# Side-chain swaps in an antibody Fv against a HicB-like antitoxin

The target is a HicB-like antitoxin domain-containing protein from Eubacteriales.

Target sequence: MKFIYPAVFSKTDDGSYQGYFPDLECCYAKGDTLEDAVDDANEAAYNWISLELSEEDCSLPSVSDISDMNLKEGDIVRNISVNIRFYEGWDE

Starting Fv, numbered sequentially along each chain: VH: QVQLQQSGPRLVRPSQTLSLTCAISGDSITKGLLAWSWIRQSPSRGLEWLGRTYYNIGWINDYAVSVKSRITVNPDTSRNQFTLQLNSVTPEDTALYYCARLNIIRVAFSIWGQGTLVTVSS VL: QSALTQPASVSGSPGQSITISCTGTSSDVRIIKYVSWYQQHPDKAPKVLLYEATKRSSGVSSRFSGSKSGNTASLTISGLQAEDQADYHCSSILNESSIVFGGGTKLTVL

Modelled complex:
């Protein structure tokens, strides 16, 4: 099954990028370029979601609308896609 | 605490549409991994899964083959509720109707509504 | 016909152990891997007991246990008590987008 969560990226003082997920608590990303930070965000979201799936009463947060985000000037929003297989031997 | 509260008419005439509502408290209807389902029960058929709605990149609906031509499950995000609509009912649709929350990964209905007995009769 | 078959009834005396079966009508053992079990008392909604064939839901007594072998999942109730008298249902995935219930089993405590 595919999951999509928005991540918010900003340029730091040293010219690198950092990112966070409004909907995934304590899920962060970093990179020297925006592309590197986006790749790191994908891995971070995958790990975050995989950890949540280990709980008996697991659920995933609802996805925020961009209009409801408290964005700053220069912030970049990217949708991060994660694929996770649920049933052994079944598609998606 | 998550709760499901059902409402709707208890008597429906043959050929009409059966409509029930399930209100959700303690969870958002758009949370991932959770499917909002309708299940009915009769003495002759036991528990029968009818269908579900859930949000993942958009609304997804899945229906049992036996009712697929007649059923619609509609989410309402503004009211945090979902509805069952079953068209062209017959007396064979007389049953106790439940809404239930399915955890998709566990394949478990952990939360159930209180049930609504619907009679289809002239 | 359901893809899951249960005996219509079982009975036991207080203190005994009883077992209720849930058998797939297909050779696809994947359907049994995701069996959930429910207890239903008269005029009440079902309550989940087990999921993934063998795992107990939170707050469920250790007297309830699950097993699987071949295309059959089993619910075992040890130390049978009067309040265990209820209907018991199994369910699982039928395919990636469908759920199915067994026909249900009435447990009588003698």
């Amino acid at each position: 099954m595919k999951f999509i969560y928005p991540a918010v990226f900003s340029k730091t003082d040293d010219g690198s990028y950092q990112g966070y997920f409004p909907d995934l608590e304590c899920c962060y990303a970093k990179g020297d370029t925006l592309e590197d930070a986006v790749d790191d965000a994908n891995e971070a979201a995958y790990n975050w979601i995989s950890l949540e799936l280990s709980e008996e009463d697991c659920s995933l947060p609802s996805v925020s609308d961009i209009s409801d985000m408290n964005l700053k000037e220069g912030d970049i929003v990217r949708n991060i896609s994660v694929n996770i297989r649920f049933y052994e031997g079944w598609d998606e | 605490q998550v709760q499901l509260q059902q409402s709707g008419p208890r008597l429906v005439r043959p050929s009409q549409t059966l409509s029930l509502t399930c209100a959700i408290s303690g969870d958002s209807i758009t949370k991932g991994l959770l499917a909002w389902s309708w299940i009915r029960q009769s003495p002759s058929r036991g528990l029968e899964w009818l269908g579900r709605t859930y949000y993942n990149i958009g609304w997804i609906n899945d229906y049992a083959v036996s009712v697929k031509s007649r059923i619609t499950v509609n989410p309402d995000t503004s009211r945090n509720q979902f509805t069952l609509q079953l068209n062209s009912v017959t007396p064979e649709d007389t049953a106790l109707y439940y809404c239930a929350r399915l955890n998709i990964i566990r394949v478990a209905f952990s939360i159930w509504g209180q049930g609504t007995l619907v009679t289809v009769s002239s | 016909q359901s893809a899951l078959t249960q005996p219509a009834s079982v009975s036991g005396s207080p203190g005994q152990s009883i077992t209720i079966s849930c058998t797939g009508t297909s050779s696809d053992v994947r359907i049994i891997k995701y069996v959930s079990w429910y207890q239903q008392h008269p005029d009440k909604a079902p309550k989940v007991l087990l999921y993934e064939a063998t795992k107990r839901s939170s707050g469920v007594s250790s007297r309830f246990s699950g097993s699987k072998s071949g295309n059959t999942a089993s619910l075992t109730i040890s130390g049978l008590q009067a309040e265990d008298q209820a209907d018991y249902h199994c369910s699982s995935i039928l395919n990636e987008s469908s759920i199915v219930f067994g026909g249900g089993t009435k447990l009588t405590v003698l």

All structures and changes in binding described here come from computation, not from measurement.

## Round 1: VL Lys33→His/Glu96→Trp

In the starting design, the first template, VL Lys33 forms a salt bridge with target Glu88. VL Glu96 rests against target Trp90 and hydrogen-bonds to the Asp91 backbone.

Computed binding goes down sharply, and the template stays. The variant has no reliable docked structure, so the lost salt bridge and the bulky indole are only possible causes.

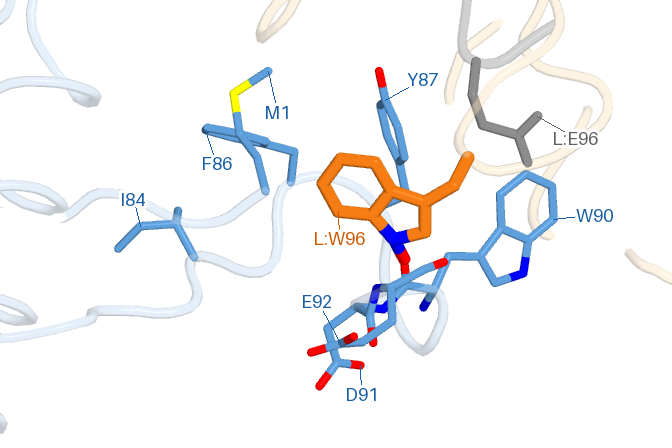
VL Glu96→Trp, with the old side chain in gray, the new one in orange and target residues, including Tyr87, Trp90 and Asp91, in blue. The close-ups each come from a single predicted structure, whose polar contacts are dashed; the text counts only contacts that most of the models share.

## Round 2: VH Ile57→Val/VL Tyr34→Arg

VH Ile57 touches target Lys2 and Ile4, while VL Tyr34 lies against target Tyr87 and hydrogen-bonds to the Glu88 backbone.

The variant runs about level in silico and is not kept. Valine preserves the strand contacts, arginine bonds to the target's Phe86 backbone, and VH Ile104 loses its packing on Phe86. The gains and losses may roughly cancel.

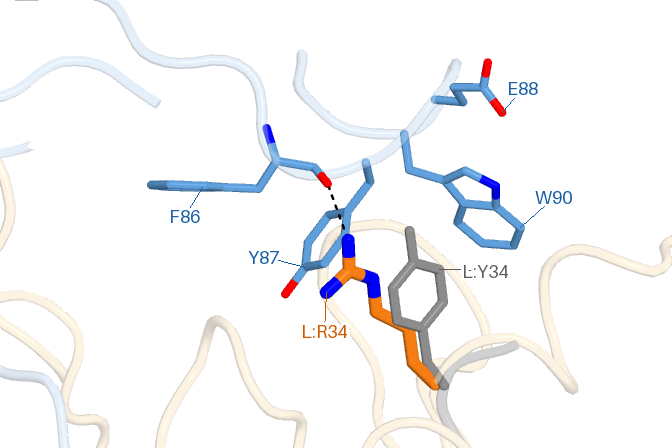
VL Tyr34→Arg beside target Phe86, Tyr87, Glu88 and Trp90.

## Round 3: VH Thr30→Gly/Ile105→Val

VH Thr30, in CDR-H1, hydrogen-bonds to target Ser62. VH Ile105, in CDR-H3, occupies a hydrophobic patch formed by target Leu53, Cys58 and Phe86.

This pair outperforms the template in silico and is carried forward. Glycine bonds to Ser62 through its backbone, valine retains Cys58 and Phe86, and VH Arg106 now leans on target Glu56. Smaller side chains may let the loops settle more comfortably, though neither swap can be credited alone.

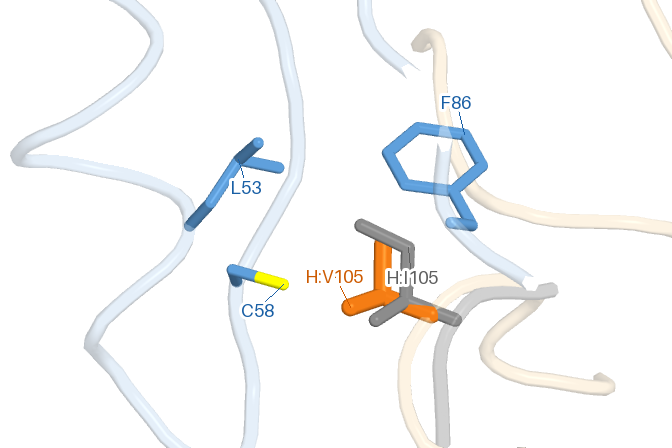
VH Ile105→Val with target Leu53, Cys58 and Phe86.

## Round 4: VH Ala108→Lys/VL Ile93→Leu

VH Ala108, in CDR-H3, has no lasting contact with the target. VL Ile93, in CDR-L3, sits against target Tyr87 and Trp90.

Computed binding goes up, and both swaps join the template. Lysine forms salt bridges with target Glu56 and Asp57, and VH Arg106 gains a hydrogen bond to the Glu56 backbone. Leucine keeps the same aromatic partners. A positive charge reaching an acidic loop is a plausible explanation, but a better leucine fit could also contribute.

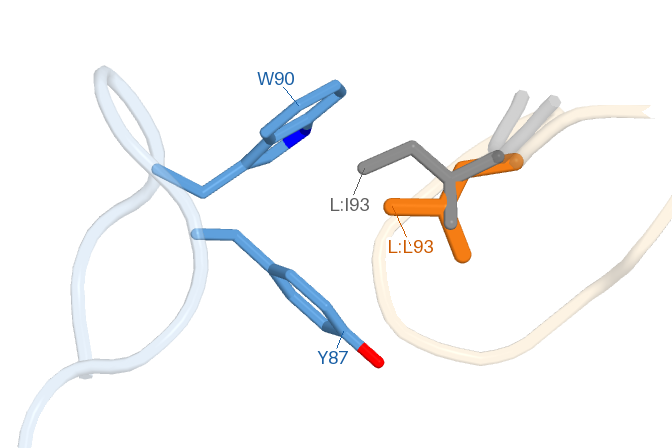
VL Ile93→Leu next to target Tyr87 and Trp90.

## Round 5: VH Asn103→Thr/VL Asn95→Ser

VH Asn103 hydrogen-bonds to the backbone of target Cys58, whereas VL Asn95 only grazes target Trp90.

The variant outperforms in silico and becomes the template. Threonine both packs against target Asp57 and hydrogen-bonds to it, while serine remains peripheral. VL Glu96 gains packing on target Asp91, and VH Leu33 loses touch with target Leu53, Cys58 and Ser59. A short hydroxyl side chain may suit the aspartate, although its effect is not isolated.

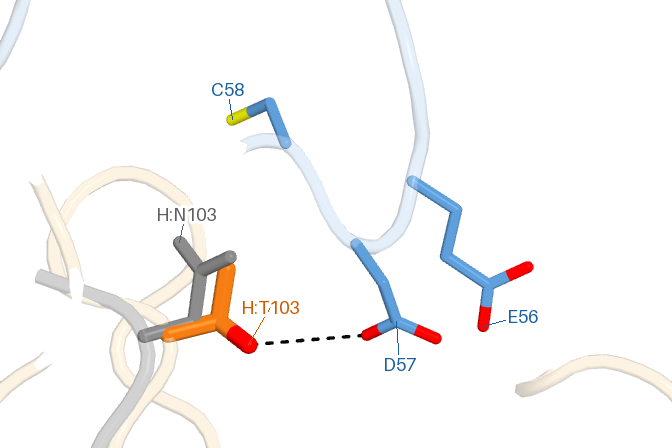
VH Asn103→Thr alongside target Glu56, Asp57 and Cys58.

## Round 6: VL Arg56→His/Ser58→His

Both CDR-L2 residues face target Glu56: VL Arg56 brushes it, and VL Ser58 offers it a backbone hydrogen bond.

Computed binding is essentially unchanged, so the template stands. The histidines reproduce the earlier contacts, probably because neither a glancing touch nor a main-chain bond depends much on the side chain.

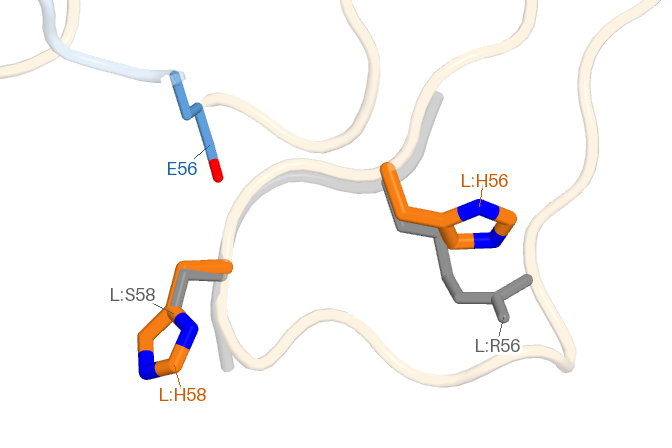
VL Arg56→His/Ser58→His near target Glu56.

## Round 7: VH Leu33→Ile/VL Glu96→Ile

VH Leu33 nestles among target Phe3, Leu60 and Phe86. VL Glu96 contacts target Trp90 and Asp91, bonding to the latter's backbone despite their like charges.

The pair underperforms in silico and is dropped. VH Ile33 adds contacts with target Leu53, Cys58 and Ser59, while VL Ile96 shifts to target Tyr87 and Glu92. VL Tyr34 loses a hydrogen bond that the template now makes to the target's Phe86 backbone. Broader hydrophobic contact apparently does not repay the lost polar interactions.

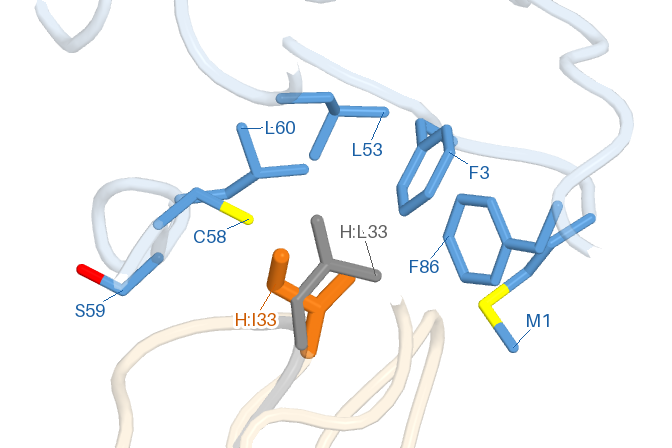
VH Leu33→Ile among target Phe3, Leu53, Cys58, Ser59, Leu60 and Phe86.

## Round 8: VH Gly32→Phe/VL Ser95→Phe

VH Gly32 pairs with target Leu60 through a hydrogen bond between backbones. VL Ser95 lies at the fringe of target Trp90.

Computed binding goes far down, and neither swap is kept. No dependable complex emerges. One inference is that the close backbone approach at glycine leaves no room for a phenyl ring, although the VL swap may share the blame.

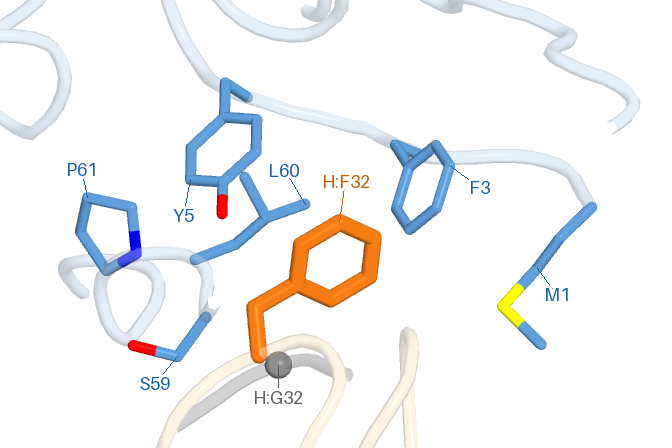
VH Gly32→Phe, overlaid on the template's pose, with target Phe3, Tyr5, Ser59, Leu60 and Pro61.

## Round 9: VL Leu93→Phe/Glu96→Val

VL Leu93 meets target Tyr87 and Trp90, and nearby VL Glu96 engages Trp90 and Asp91.

In silico the variant underperforms, leaving the template in place. Phenylalanine keeps leucine's partners. Valine touches target Tyr87, Trp90 and Glu92 but gives up Asp91, and VL Tyr34 loses its Phe86 bond and Trp90 contact. As in round 7, a nonpolar residue at VL 96 may unsettle this network; the larger ring may also crowd it.

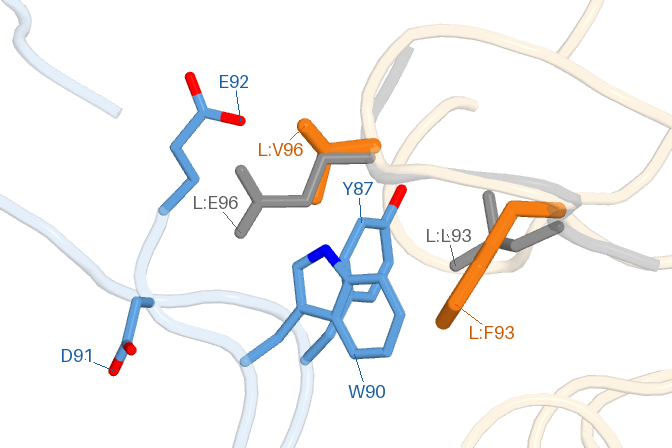
VL Leu93→Phe/Glu96→Val with target Tyr87, Trp90, Asp91 and Glu92.

## Round 10: VH Leu34→Ile/VL Ser95→Met

VH Leu34 rests on target Ser59, while VL Ser95 scarcely reaches target Trp90.

The pair underperforms heavily in silico and is set aside. The Fv cannot be placed with confidence, so contacts offer no explanation. Branching close to the backbone might distort CDR-H1, but methionine's role is unknown.

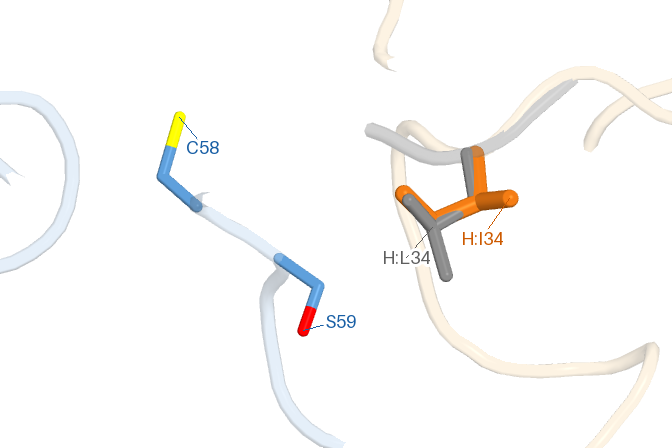
VH Leu34→Ile, superimposed on the template's pose, beside target Cys58 and Ser59.

## Round 11: VH Ser110→Lys/VL Ser57→Arg

VH Ser110 makes marginal contact with target Asp57, and VL Ser57 hydrogen-bonds to target Glu56.

Computed binding holds about steady, and the template is retained. Lysine forms a salt bridge with Asp57, but arginine only skims Glu56. VH Arg106 loses its bond to the Glu56 backbone, and VL Glu96 its bond and packing with target Asp91. These losses may offset the new charge pair.

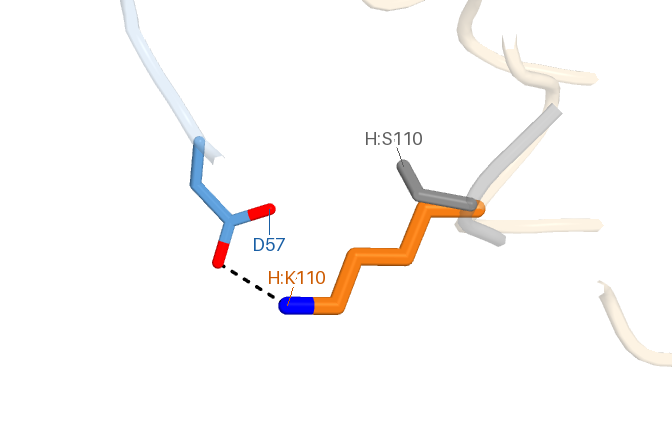
VH Ser110→Lys near target Asp57.

## Round 12: VH Gly30→Gln/Leu33→Trp

The backbone of VH Gly30 bonds to target Ser62, and VH Leu33 fits against target Phe3, Leu60 and Phe86.

With these swaps computed binding goes down steeply, and both are discarded. Glutamine finds no stable partner. Tryptophan touches target Leu53, Ser59 and Leu60 but neither phenylalanine. VH Thr103 also loses its packing on target Asp57, and VL Tyr34 its Phe86 bond. The indole may be too large for the patch, disturbing the surrounding loops.

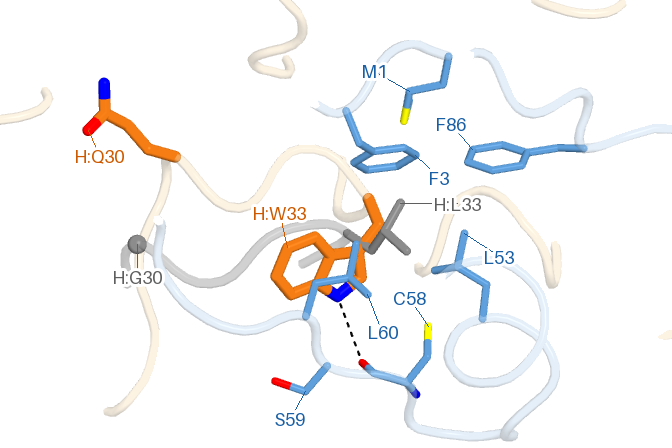
VH Gly30→Gln/Leu33→Trp with target Phe3, Leu53, Ser59, Leu60 and Phe86.

## Round 13: VH Asn56→Val/VL Ser95→Ile

In CDR-H2, VH Asn56 lies against target Met1 and hydrogen-bonds to the Lys2 backbone. VL Ser95 just brushes target Trp90.

The variant underperforms in silico and is not adopted. Valine keeps the Met1 contact but cannot make the bond, and isoleucine stays marginal. VL Tyr34 loses its bond to target Phe86, and VL Glu96 its bond and packing with target Asp91. Lost hydrogen bonds in either chain could account for the decline.

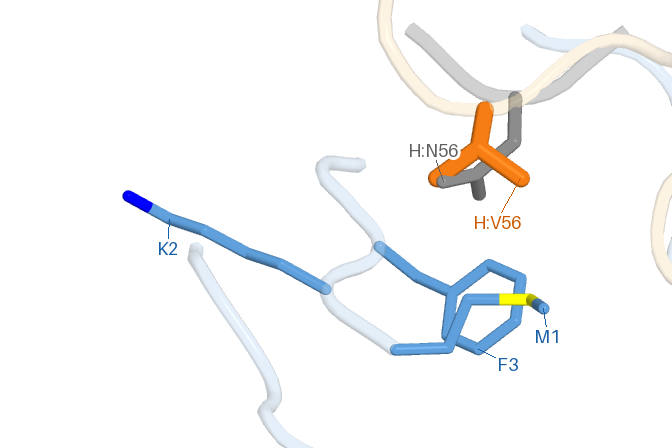
VH Asn56→Val beside target Met1, Lys2 and Phe3.

## Round 14: VL Tyr51→His/Ser95→His

The framework residue VL Tyr51 leans on target Glu56, and VL Ser95 borders target Trp90.

There is no appreciable change in computed binding, and the template stays. VL His51 retains the packing and VL His95 remains peripheral, although VL Ser57 loses its bond to Glu56. A smaller ring seems adequate at VL 51.

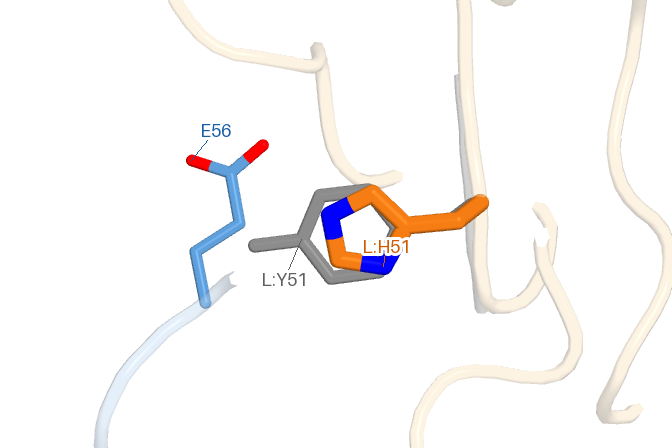
VL Tyr51→His next to target Glu56.

## Round 15: VH Ile57→Met/Thr103→Lys

VH Ile57 covers target Lys2 and Ile4, while VH Thr103 touches and hydrogen-bonds to target Asp57.

The pair underperforms by a wide margin in silico and is dropped. Methionine keeps the strand contacts. Lysine still touches Asp57 but bonds to its backbone, forming no salt bridge. VH Leu33 regains target Leu53 and Ser59, yet VH Arg106, VL Tyr34 and VL Glu96 lose their bonds to target Glu56, Phe86 and Asp91, respectively. Lysine may be too long here, shifting the interface despite its complementary charge.

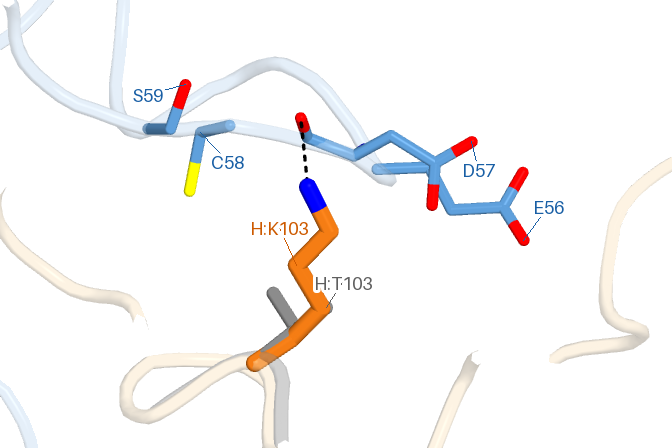
VH Thr103→Lys along target Glu56, Asp57, Cys58 and Ser59.

## Round 16: VL Lys33→Tyr/Leu93→Tyr

In this template VL Lys33 only grazes target Glu88 and Gly89. VL Leu93 sits against target Tyr87 and Trp90.

Computed binding goes down, so the template is kept. VL Tyr33 hardly reaches Glu88, and VL Tyr93 retains only Trp90. VL Tyr34 loses its Trp90 contact, and VL Glu96 loses its bond to target Asp91 along with the close approach of their charges. Together with round 9, this suggests that an aromatic ring at VL 93 crowds its neighbors.

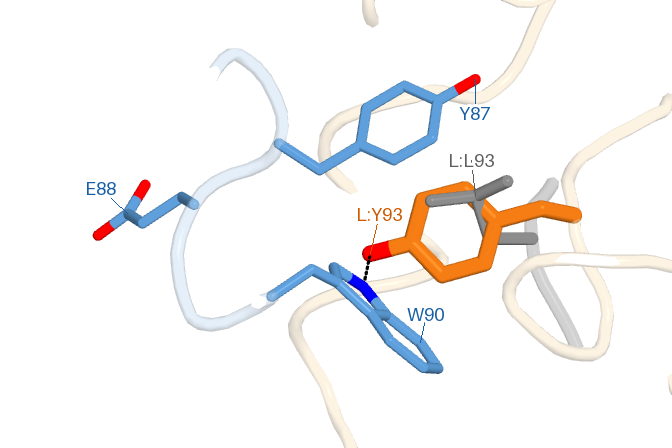
VL Leu93→Tyr with target Tyr87, Glu88 and Trp90.

## The resulting design

The best design is the template from round 5, carrying VH Thr30→Gly/Asn103→Thr/Ile105→Val/Ala108→Lys and VL Ile93→Leu/Asn95→Ser. It far outperforms the start in silico, and its interface is predicted with confidence.

Final sequence: VH: QVQLQQSGPRLVRPSQTLSLTCAISGDSIGKGLLAWSWIRQSPSRGLEWLGRTYYNIGWINDYAVSVKSRITVNPDTSRNQFTLQLNSVTPEDTALYYCARLTIVRVKFSIWGQGTLVTVSS VL: QSALTQPASVSGSPGQSITISCTGTSSDVRIIKYVSWYQQHPDKAPKVLLYEATKRSSGVSSRFSGSKSGNTASLTISGLQAEDQADYHCSSLLSESSIVFGGGTKLTVL

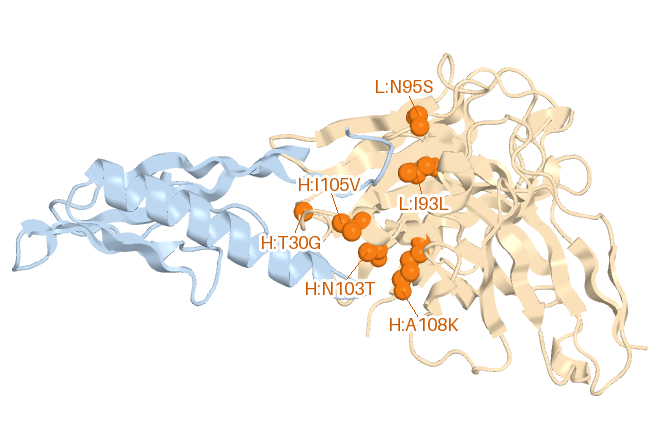
The whole final complex, with the target in pale blue, the Fv in pale orange and side chains that differ from the start as orange spheres.

## What this target wants from a binder

Because the swaps come in pairs, preferences at single positions are inferences.

At the target's acidic Glu56–Asp57 loop, the predictions favor lysine at VH 108 for salt bridges and a compact threonine at VH 103, with VH Arg106 bonding to the target backbone from Leu53 to Glu56. Placement seems to matter more than total charge: lysine at VH 110 accompanies no computed gain, and at VH 103 a large loss.

Around target Phe3, Cys58, Ser59, Leu60 and Phe86, they favor moderate aliphatic side chains: VH Leu33, Leu34, Ile104 and Val105. Glycines at VH 30 and 32 supply backbone hydrogen bonds, while VH Asn56 and Ile57 offer an amide and a hydrophobic surface to the target's first strand.

Along target Tyr87 to Asp91, they favor leucine at VL 93 and a hydrogen-bonding glutamate at VL 96, supported by VL Arg30, VL Tyr34 and VH Val107. VL 51, 56 and 58 appear more tolerant.

The predictions argue against bulk or β-branching at VH 32–34, aromatic rings at VL 93, and nonpolar replacements at VH 56 or VL 96.